User: What surface does this minibinder cover on its target, the UPF0102 protein SAMN03159496_01167 from Hyphomicrobiales?

Target: MTASGSMPEGRQQKRRRAERRGHLSEYWAALYLLMKGYRILALRYRTRLGEVDIVARKKALVVFVEVKARAREGDAIDAVGFGTQRRIKAASEIWISRRRDAHLLSFRYDIIAMLPRRLPRHFPDAF

Starting binder: MSAESREWLENVRRRFRRQVRSPADRERIERYYRALVRAAESGEGVEEVRRLAREVRRIRDPHMRRLLRFLFLGVARFTSSEDVEDAMLDVLA

This is the structural model for those sequences.
Amino acid sequence: MTASGSMPEGRQQKRRRAERRGHLSEYWAALYLLMKGYRILALRYRTRLGEVDIVARKKALVVFVEVKARAREGDAIDAVGFGTQRRIKAASEIWISRRRDAHLLSFRYDIIAMLPRRLPRHFPDAF
Amino acid sequence: MSAESREWLENVRRRFRRQVRSPADRERIERYYRALVRAAESGEGVEEVRRLAREVRRIRDPHMRRLLRFLFLGVARFTSSEDVEDAMLDVLA
Repeated sequence: MTASGSMPEGRQQKRRRAERRGHLSEYWAALYLLMKGYRILALRYRTRLGEVDIVARKKALVVFVEVKARAREGDAIDAVGFGTQRRIKAASEIWISRRRDAHLLSFRYDIIAMLPRRLPRHFPDAF
Repeated sequence: MSAESREWLENVRRRFRRQVRSPADRERIERYYRALVRAAESGEGVEEVRRLAREVRRIRDPHMRRLLRFLFLGVARFTSSEDVEDAMLDVLA
């Protein structure tokens, strides 16, 4: 047992590692998209109105992706709640408003559902 | 690790090799890949993986550093060893 009752140095290290492990799903989803031919434009794009886990692009198509970090095989594509969908769409509108070439682009909202130690499921045009 | 996951990682390795031109850089990708996959499948080699993660953080070429970081994170997804996974995540430190 540690002598400290709050946050010893070893526990702070473990917390930092747990945070990195919690973000692994987003990094892995980005790699998966890269392998499908997308370029990653942003990770964890945050605005005052919401956030998008990944913004990616393939040719003229820009996709805003929600990553489900823990999914079971066979999960339905509409597992993202209405409030989360609203926040994603609000953030995406801000991202789009900052693009000079937005009129040349198409936009889509996807889900990537992570399966434990398996390839993920990608649900294009999921909401 | 499943055969599907291993084949996918082989494709990542091949893609990353094509993104560098020098034989030394390609050999570096191969060396890292072999060490990481061996650790992920065996659950052993934690200290070697941590050493490699530190080496990647010190690489000055941002393109090579990014490729190798993704390689670590890709392999980390498929190991069942928490210790090996933790060691691979050191690449983000």

Expert: It covers a helical face of the target, with arginines R17, R20 and R21 at one end and the largely hydrophobic L24, Y27, W28, L31, L34 and M35 beyond them, plus the neighboring stretch from M114 to L119. All structures and binding outcomes here come from computation, not measurement.

User: What happens with binder substitutions V12I, R50Q, F78R and E82R? V12 touches target M35, R50 sits near target R17, F78 lies against target W28, R117 and R118, and E82 grazes target R21.

Expert: Predicted affinity decreases sharply, and no reliable pose emerges. Adding arginines beside the target's own may cause repulsion, though no substitution is tested alone.

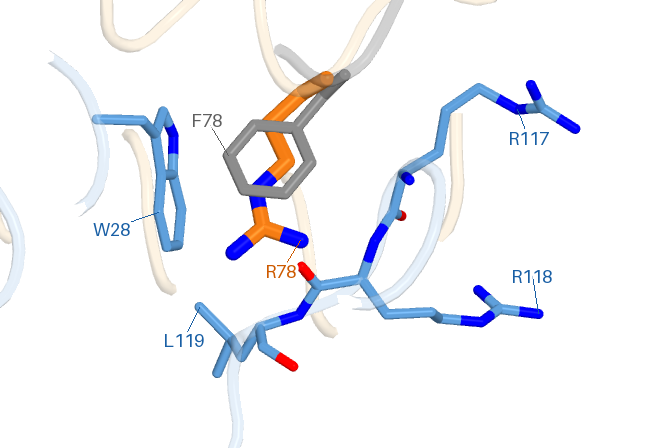
F78R near target W28, R117 and R118, with the variant laid onto the earlier pose; old side chains are gray, new ones orange and target residues blue. Here and below, any dashes link polar atoms that lie close in one sampled model; only those that persist from model to model count as bonds in the text.

User: And E85A with D86E? Both original acids form salt bridges with target R21, and D86 also touches target R17.

Expert: Predicted affinity is about the same, so the starting binder remains the working design. A85 loses contact, while E86 keeps a bridge to target R21. One acid may be enough there.

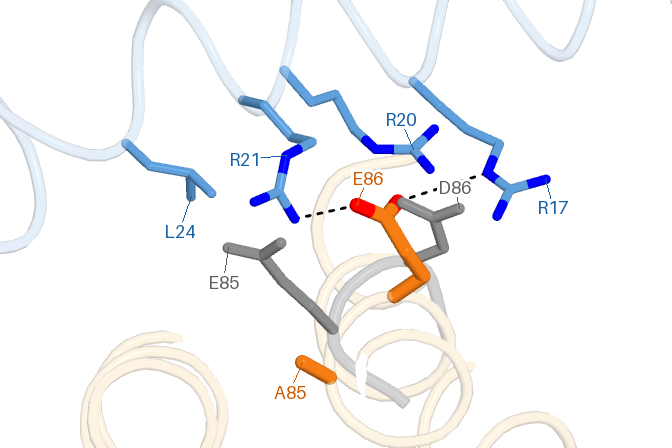
D86E and E85A near target R17, R20 and R21.

User: What about F70Y and D86W? F70, in binder helix 4, rests on target L31 and L34, and D86 pairs with target R21.

Expert: There is little change in predicted affinity, and neither is kept. Y70 also reaches target A30, and W86 lies against target R17, R20 and R21. That packing may offset the lost salt bridge.

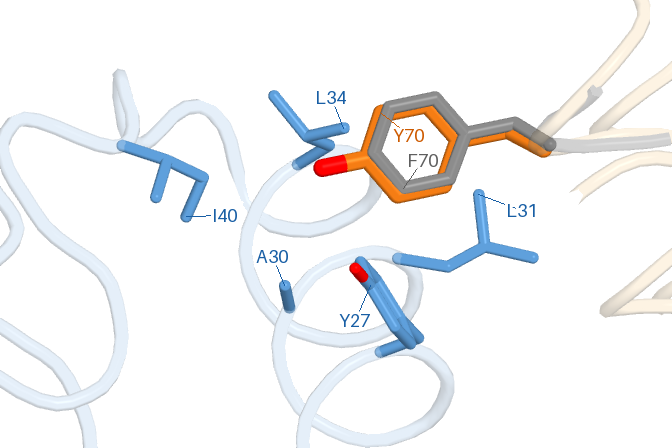
F70Y near target A30, L31 and L34.

User: Suppose V46P, G74T, R77S and F78V come together. V46 has no steady contact, but the other three meet target W28, G74 through a backbone hydrogen bond. R77 also reaches target M114 and L115.

Expert: The variant has no dependable pose, and predicted affinity falls steeply. Remodelling so much around target W28 may be responsible, as may a proline inside binder helix 3.

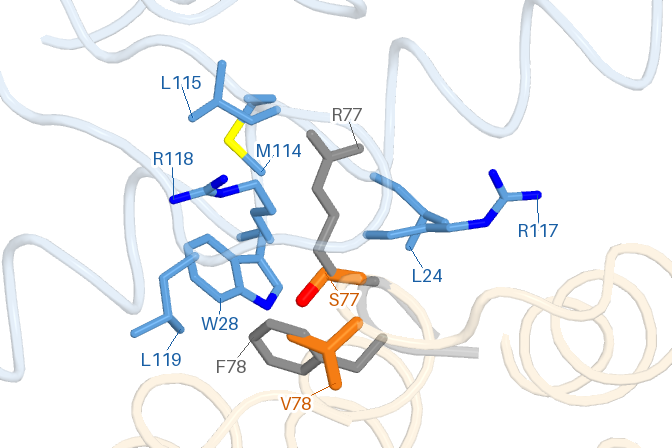
R77S and F78V near target W28, M114 and R117.

User: How do R15M, F70L, L73Q and E85A fare? R15 hydrogen-bonds to the backbone of target L34, F70 covers target L31 and L34, L73 covers target L24 and Y27, and E85 pairs with target R21.

Expert: Again predicted affinity drops far, with no trustworthy pose. E85A was tolerated beside D86E, so suspicion falls more on the others, including a polar glutamine facing hydrophobic residues.

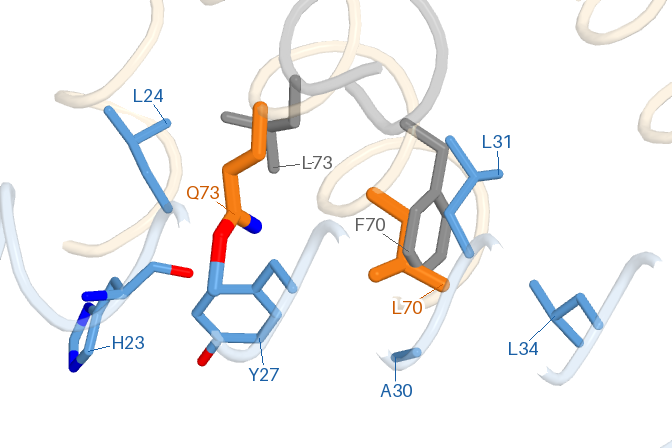
F70L and L73Q near target L24, Y27, L31 and L34.

User: What of F70I with F78V? These phenylalanines touch target L31 and L34, and target W28, R117 and R118, respectively.

Expert: Predicted affinity increases, and this becomes the working design. I70 sits against target Y27, A30 and L31, while V78 has no steady contact. The binder shifts, bringing its F16 and Q19 onto target L34 and hydrogen-bonding its R15 to the backbone of target M35. Smaller side chains may permit a better seating, but the credit belongs to the pair.

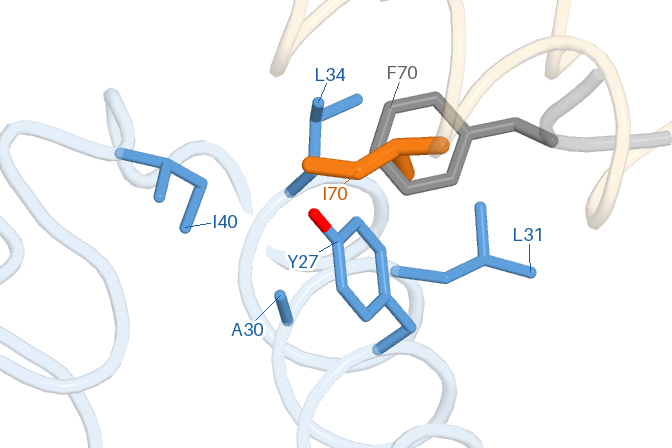
F70I near target Y27, A30 and L31.

User: On that design, what do S5N and A93G do? Neither original residue holds a steady target contact.

Expert: They decrease predicted affinity. The replacements make no steady contact either, but the pose moves, and binder Q19 and R66 lose hydrogen bonds to the backbone of target Y38 and L41. The contacts do not explain why it moves.

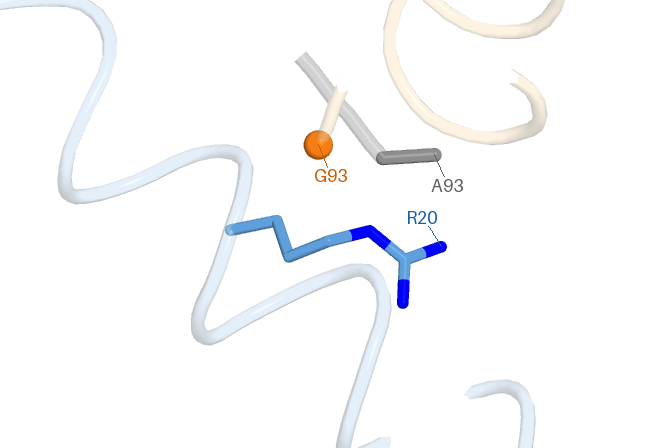
A93G near target R20.

User: And R15W with D86E? R15 now lies along target L34 and M35, bonding to the latter's backbone, while D86 has no steady partner.

Expert: Predicted affinity goes down. W15 keeps the packing but lacks the hydrogen bond, and binder F16 and Q19 leave target L34 as the pose shifts. E86 gains a salt bridge to target R17, apparently too little to compensate.

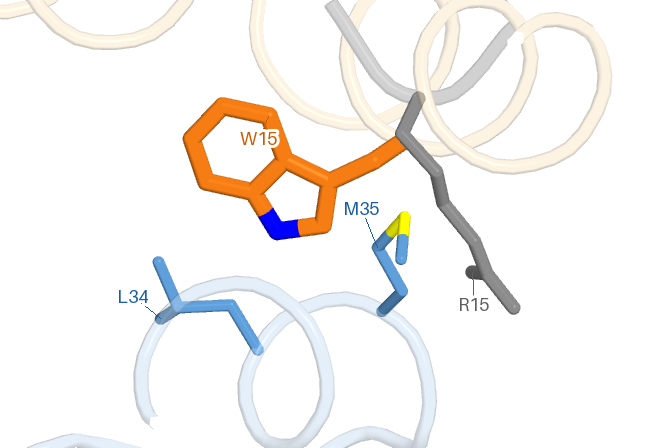
R15W near target L34 and M35, with the old binder laid onto the new pose.

User: Consider R15Q, R69F, L73P and L92I. Besides R15's hold on target L34 and M35, R69, L73 and L92 all touch target Y27, and both leucines reach target L24.

Expert: A large decrease in predicted affinity follows, without a credible pose. Proline in the middle of binder helix 4 is a plausible cause, though not an isolated one.

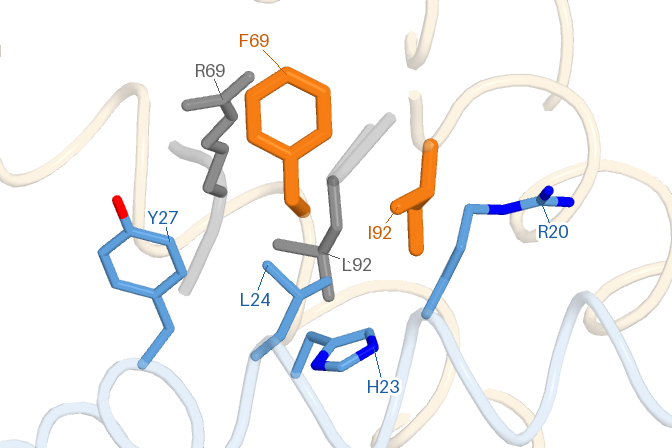
L92I and R69F near target L24 and Y27.

User: What about R77L and L92Y? R77 leans on target W28, and L92 on target L24 and Y27.

Expert: Predicted affinity is much lower. Both replacements keep the same partners, and binder M88 even gains target L24, so the contacts leave this loss unexplained.

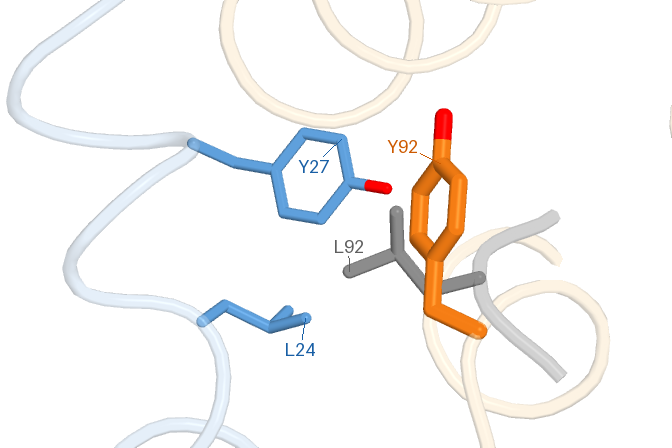
L92Y near target L24 and Y27, with the old binder laid onto the new pose.

User: How about W8M, R18E, S42R and R77Y? W8 covers target L31 and M35, R18 brushes target R39, S42 has no steady contact, and R77 touches target W28.

Expert: Together they decrease predicted affinity greatly. Y77 stays on target W28, but M8, E18 and R42 make no steady contact. Lost packing from binder helix 1 may contribute in this combination.

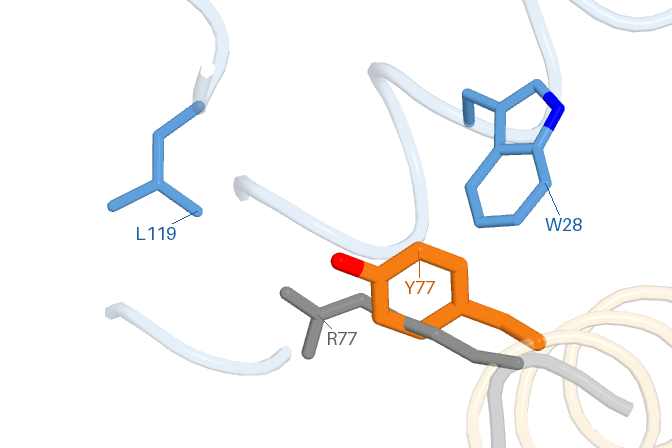
R77Y near target W28 and L119.

User: And W8R, V12L, I70R and S80T? W8 and V12 share target M35, I70 rests on target Y27, A30 and L31, and S80 has no steady partner.

Expert: Predicted affinity plunges, and the binder adopts a different pose. R8 and L12 lose contact, R70 forms a salt bridge with target E93, and T80 grazes target R48. Charged side chains at binder positions 8 and 70 probably suit the original hydrophobic face poorly.

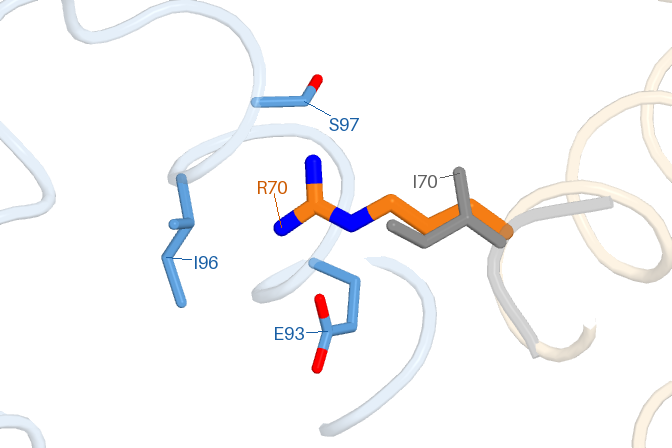
I70R near target E93, I96 and S97, with the old binder laid onto the new pose.

User: What do N11F and D90Q do? N11 only skims target M35, and D90 has no steady contact.

Expert: The result is a steep decrease in predicted affinity. F11 settles against target M35 and Q90 stays free, so the contacts offer no clear reason.

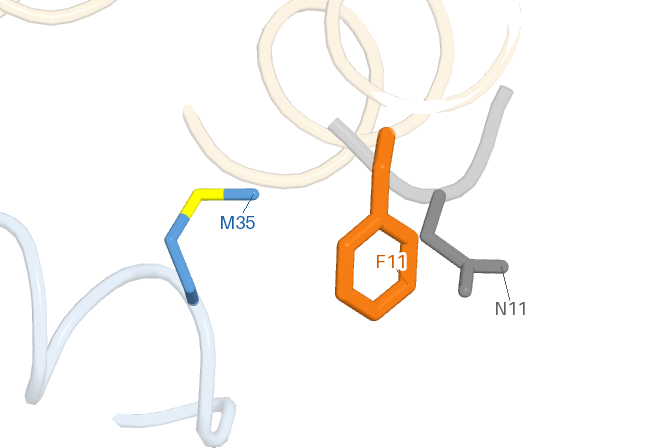
N11F beside target M35.

User: What if it is N11H with L92K, where N11 is at the edge of target M35 and L92 covers target L24 and Y27?

Expert: Predicted affinity decreases. H11 touches target M35, while K92 keeps target Y27 and hydrogen-bonds to the backbone of target R20 and H23, but gives up target L24. Those polar bonds may not repay the lost hydrophobic contact.

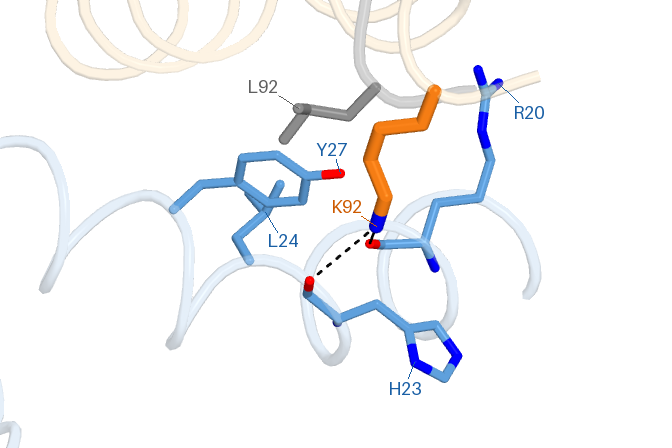
L92K near target R20, H23, L24 and Y27.

User: And R14E with R77Y? R14 has no steady partner, and R77 touches target W28.

Expert: This pair lowers predicted affinity. E14 stays free, while Y77 spreads across target L24, S25, W28 and M114. The pose shifts and binder Q19 and R66 lose their hydrogen bonds to the target backbone, which may outweigh the added packing.

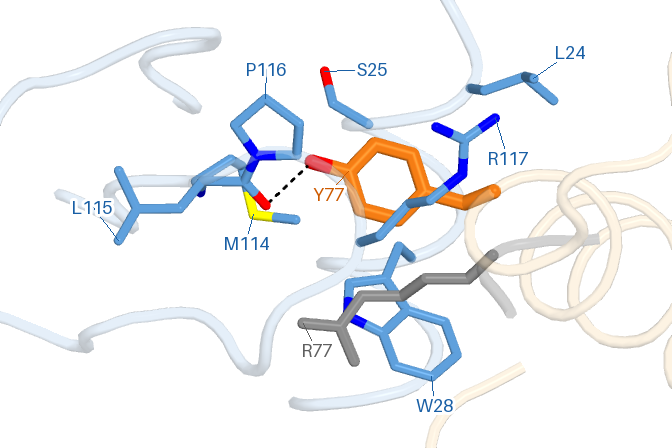
R77Y near target L24, S25, W28 and M114, with the old binder laid onto the new pose.

User: What about S5N, W8M, R60P and R77Y? S5 and the loop residue R60 lack steady contacts, W8 covers target L31 and M35, and R77 touches target W28.

Expert: Here predicted affinity increases, and all four enter the working design. In a shifted pose, N5 touches target W28, and M8 reaches target W28, L31, Y32, M35 and L119. Y77 lies against target R21, L24, S25, W28 and M114, with a backbone hydrogen bond to R21. P60 makes no steady contact, but might stiffen its loop. S5N, W8M and R77Y each appeared in less favorable variants, so the gain seems to depend on the combination, or on the proline.

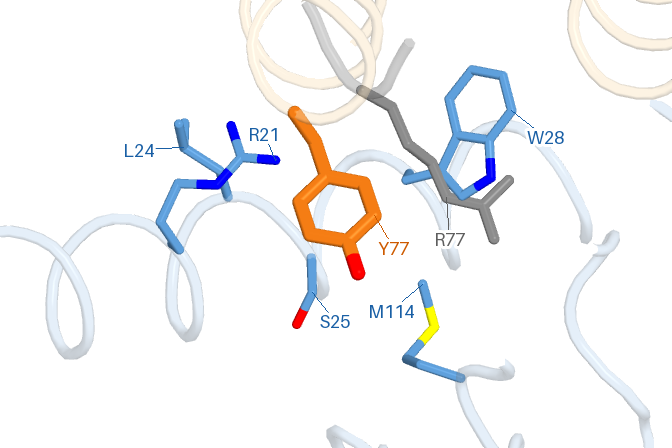
R77Y near target R21, L24, S25, W28 and M114, with the old binder laid onto the new pose.

User: From there, how do A76E and Y77W fare? A76 touches target L24, and Y77 spans target R21, L24, S25, W28 and M114.

Expert: Predicted affinity decreases markedly. E76 trades target L24 for a salt bridge with target R21. W77 keeps target S25, W28 and M114 but loses R21 and L24. Both positions thus release target L24, a likely cost.

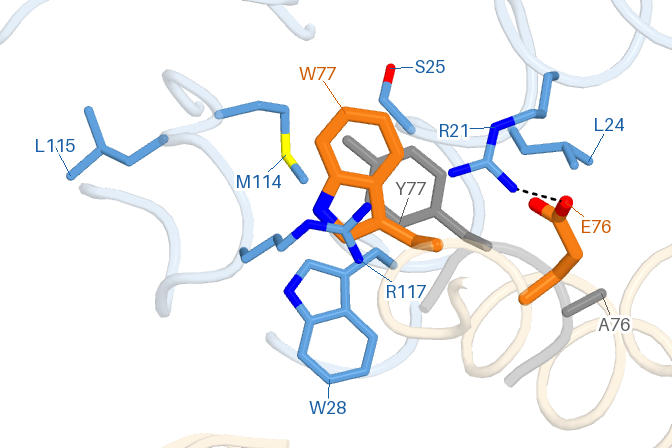
Y77W and A76E near target R21, L24 and W28.

User: And F16V, R66P, L73I and Y77T? F16 touches target L34, R66 bonds to the backbone of target I40 and L41, L73 covers target L24 and Y27, and Y77 fills the patch around target W28.

Expert: Predicted affinity declines, and the working design stays. V16 only grazes target L34, P66 loses the hydrogen bonds, I73 keeps only target L24, and T77 only target W28. Binder N5 and M8 also leave target W28 as the pose shifts. Thinner contact throughout probably explains it.

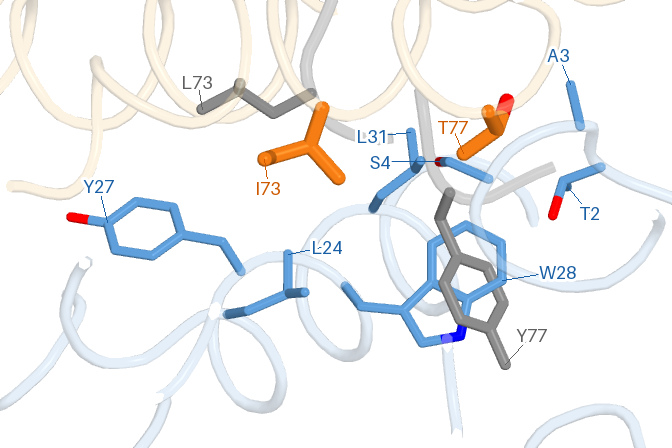
Y77T and L73I near target L24, Y27 and W28.

User: Which design is best overall?

Expert: The one carrying S5N, W8M, R60P, F70I, R77Y and F78V. Its predicted affinity is far above the start's, and its modelled interface is confident.

Final binder: MSAENREMLENVRRRFRRQVRSPADRERIERYYRALVRAAESGEGVEEVRRLAREVRRIPDPHMRRLLRILFLGVAYVTSSEDVEDAMLDVLA

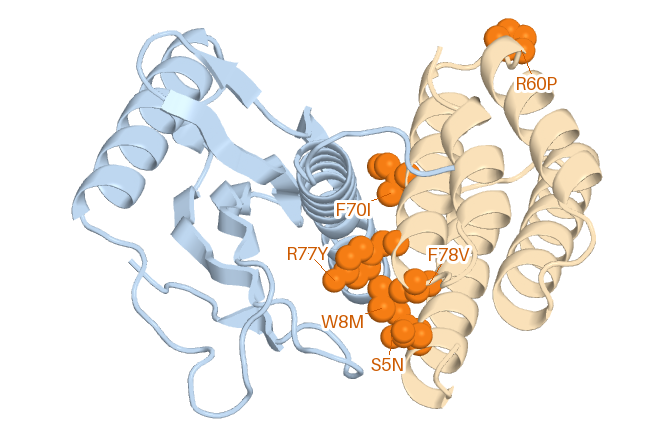
The whole final complex, with the target pale blue, the binder pale orange and side chains that differ from the start as orange spheres.

User: What does this target want from a binder?

Expert: The predictions favor hydrophobic cover of its helical face, mainly from binder helices 1 and 4. Binder M8, V12, F16 and I70 cover the region around target L31, L34 and M35, while L73, A76 and L89 meet target L24. Tyrosine at binder position 77 spans target L24 and W28, with small V78 beside it, though it is favored only in combination.

Polar side chains suit the edges: binder R15 and R66 hydrogen-bond to the target backbone, and acids at 82, 85 and 86 pair with target R17, R20 and R21.

The predictions argue against charges at binder positions 8, 70 and 76, proline within its helices, and added arginines facing the target's own, although these lessons all come from combined substitutions. Extra bulk or a new salt bridge does not by itself ensure higher predicted affinity, so each change is best judged by how the whole binder sits.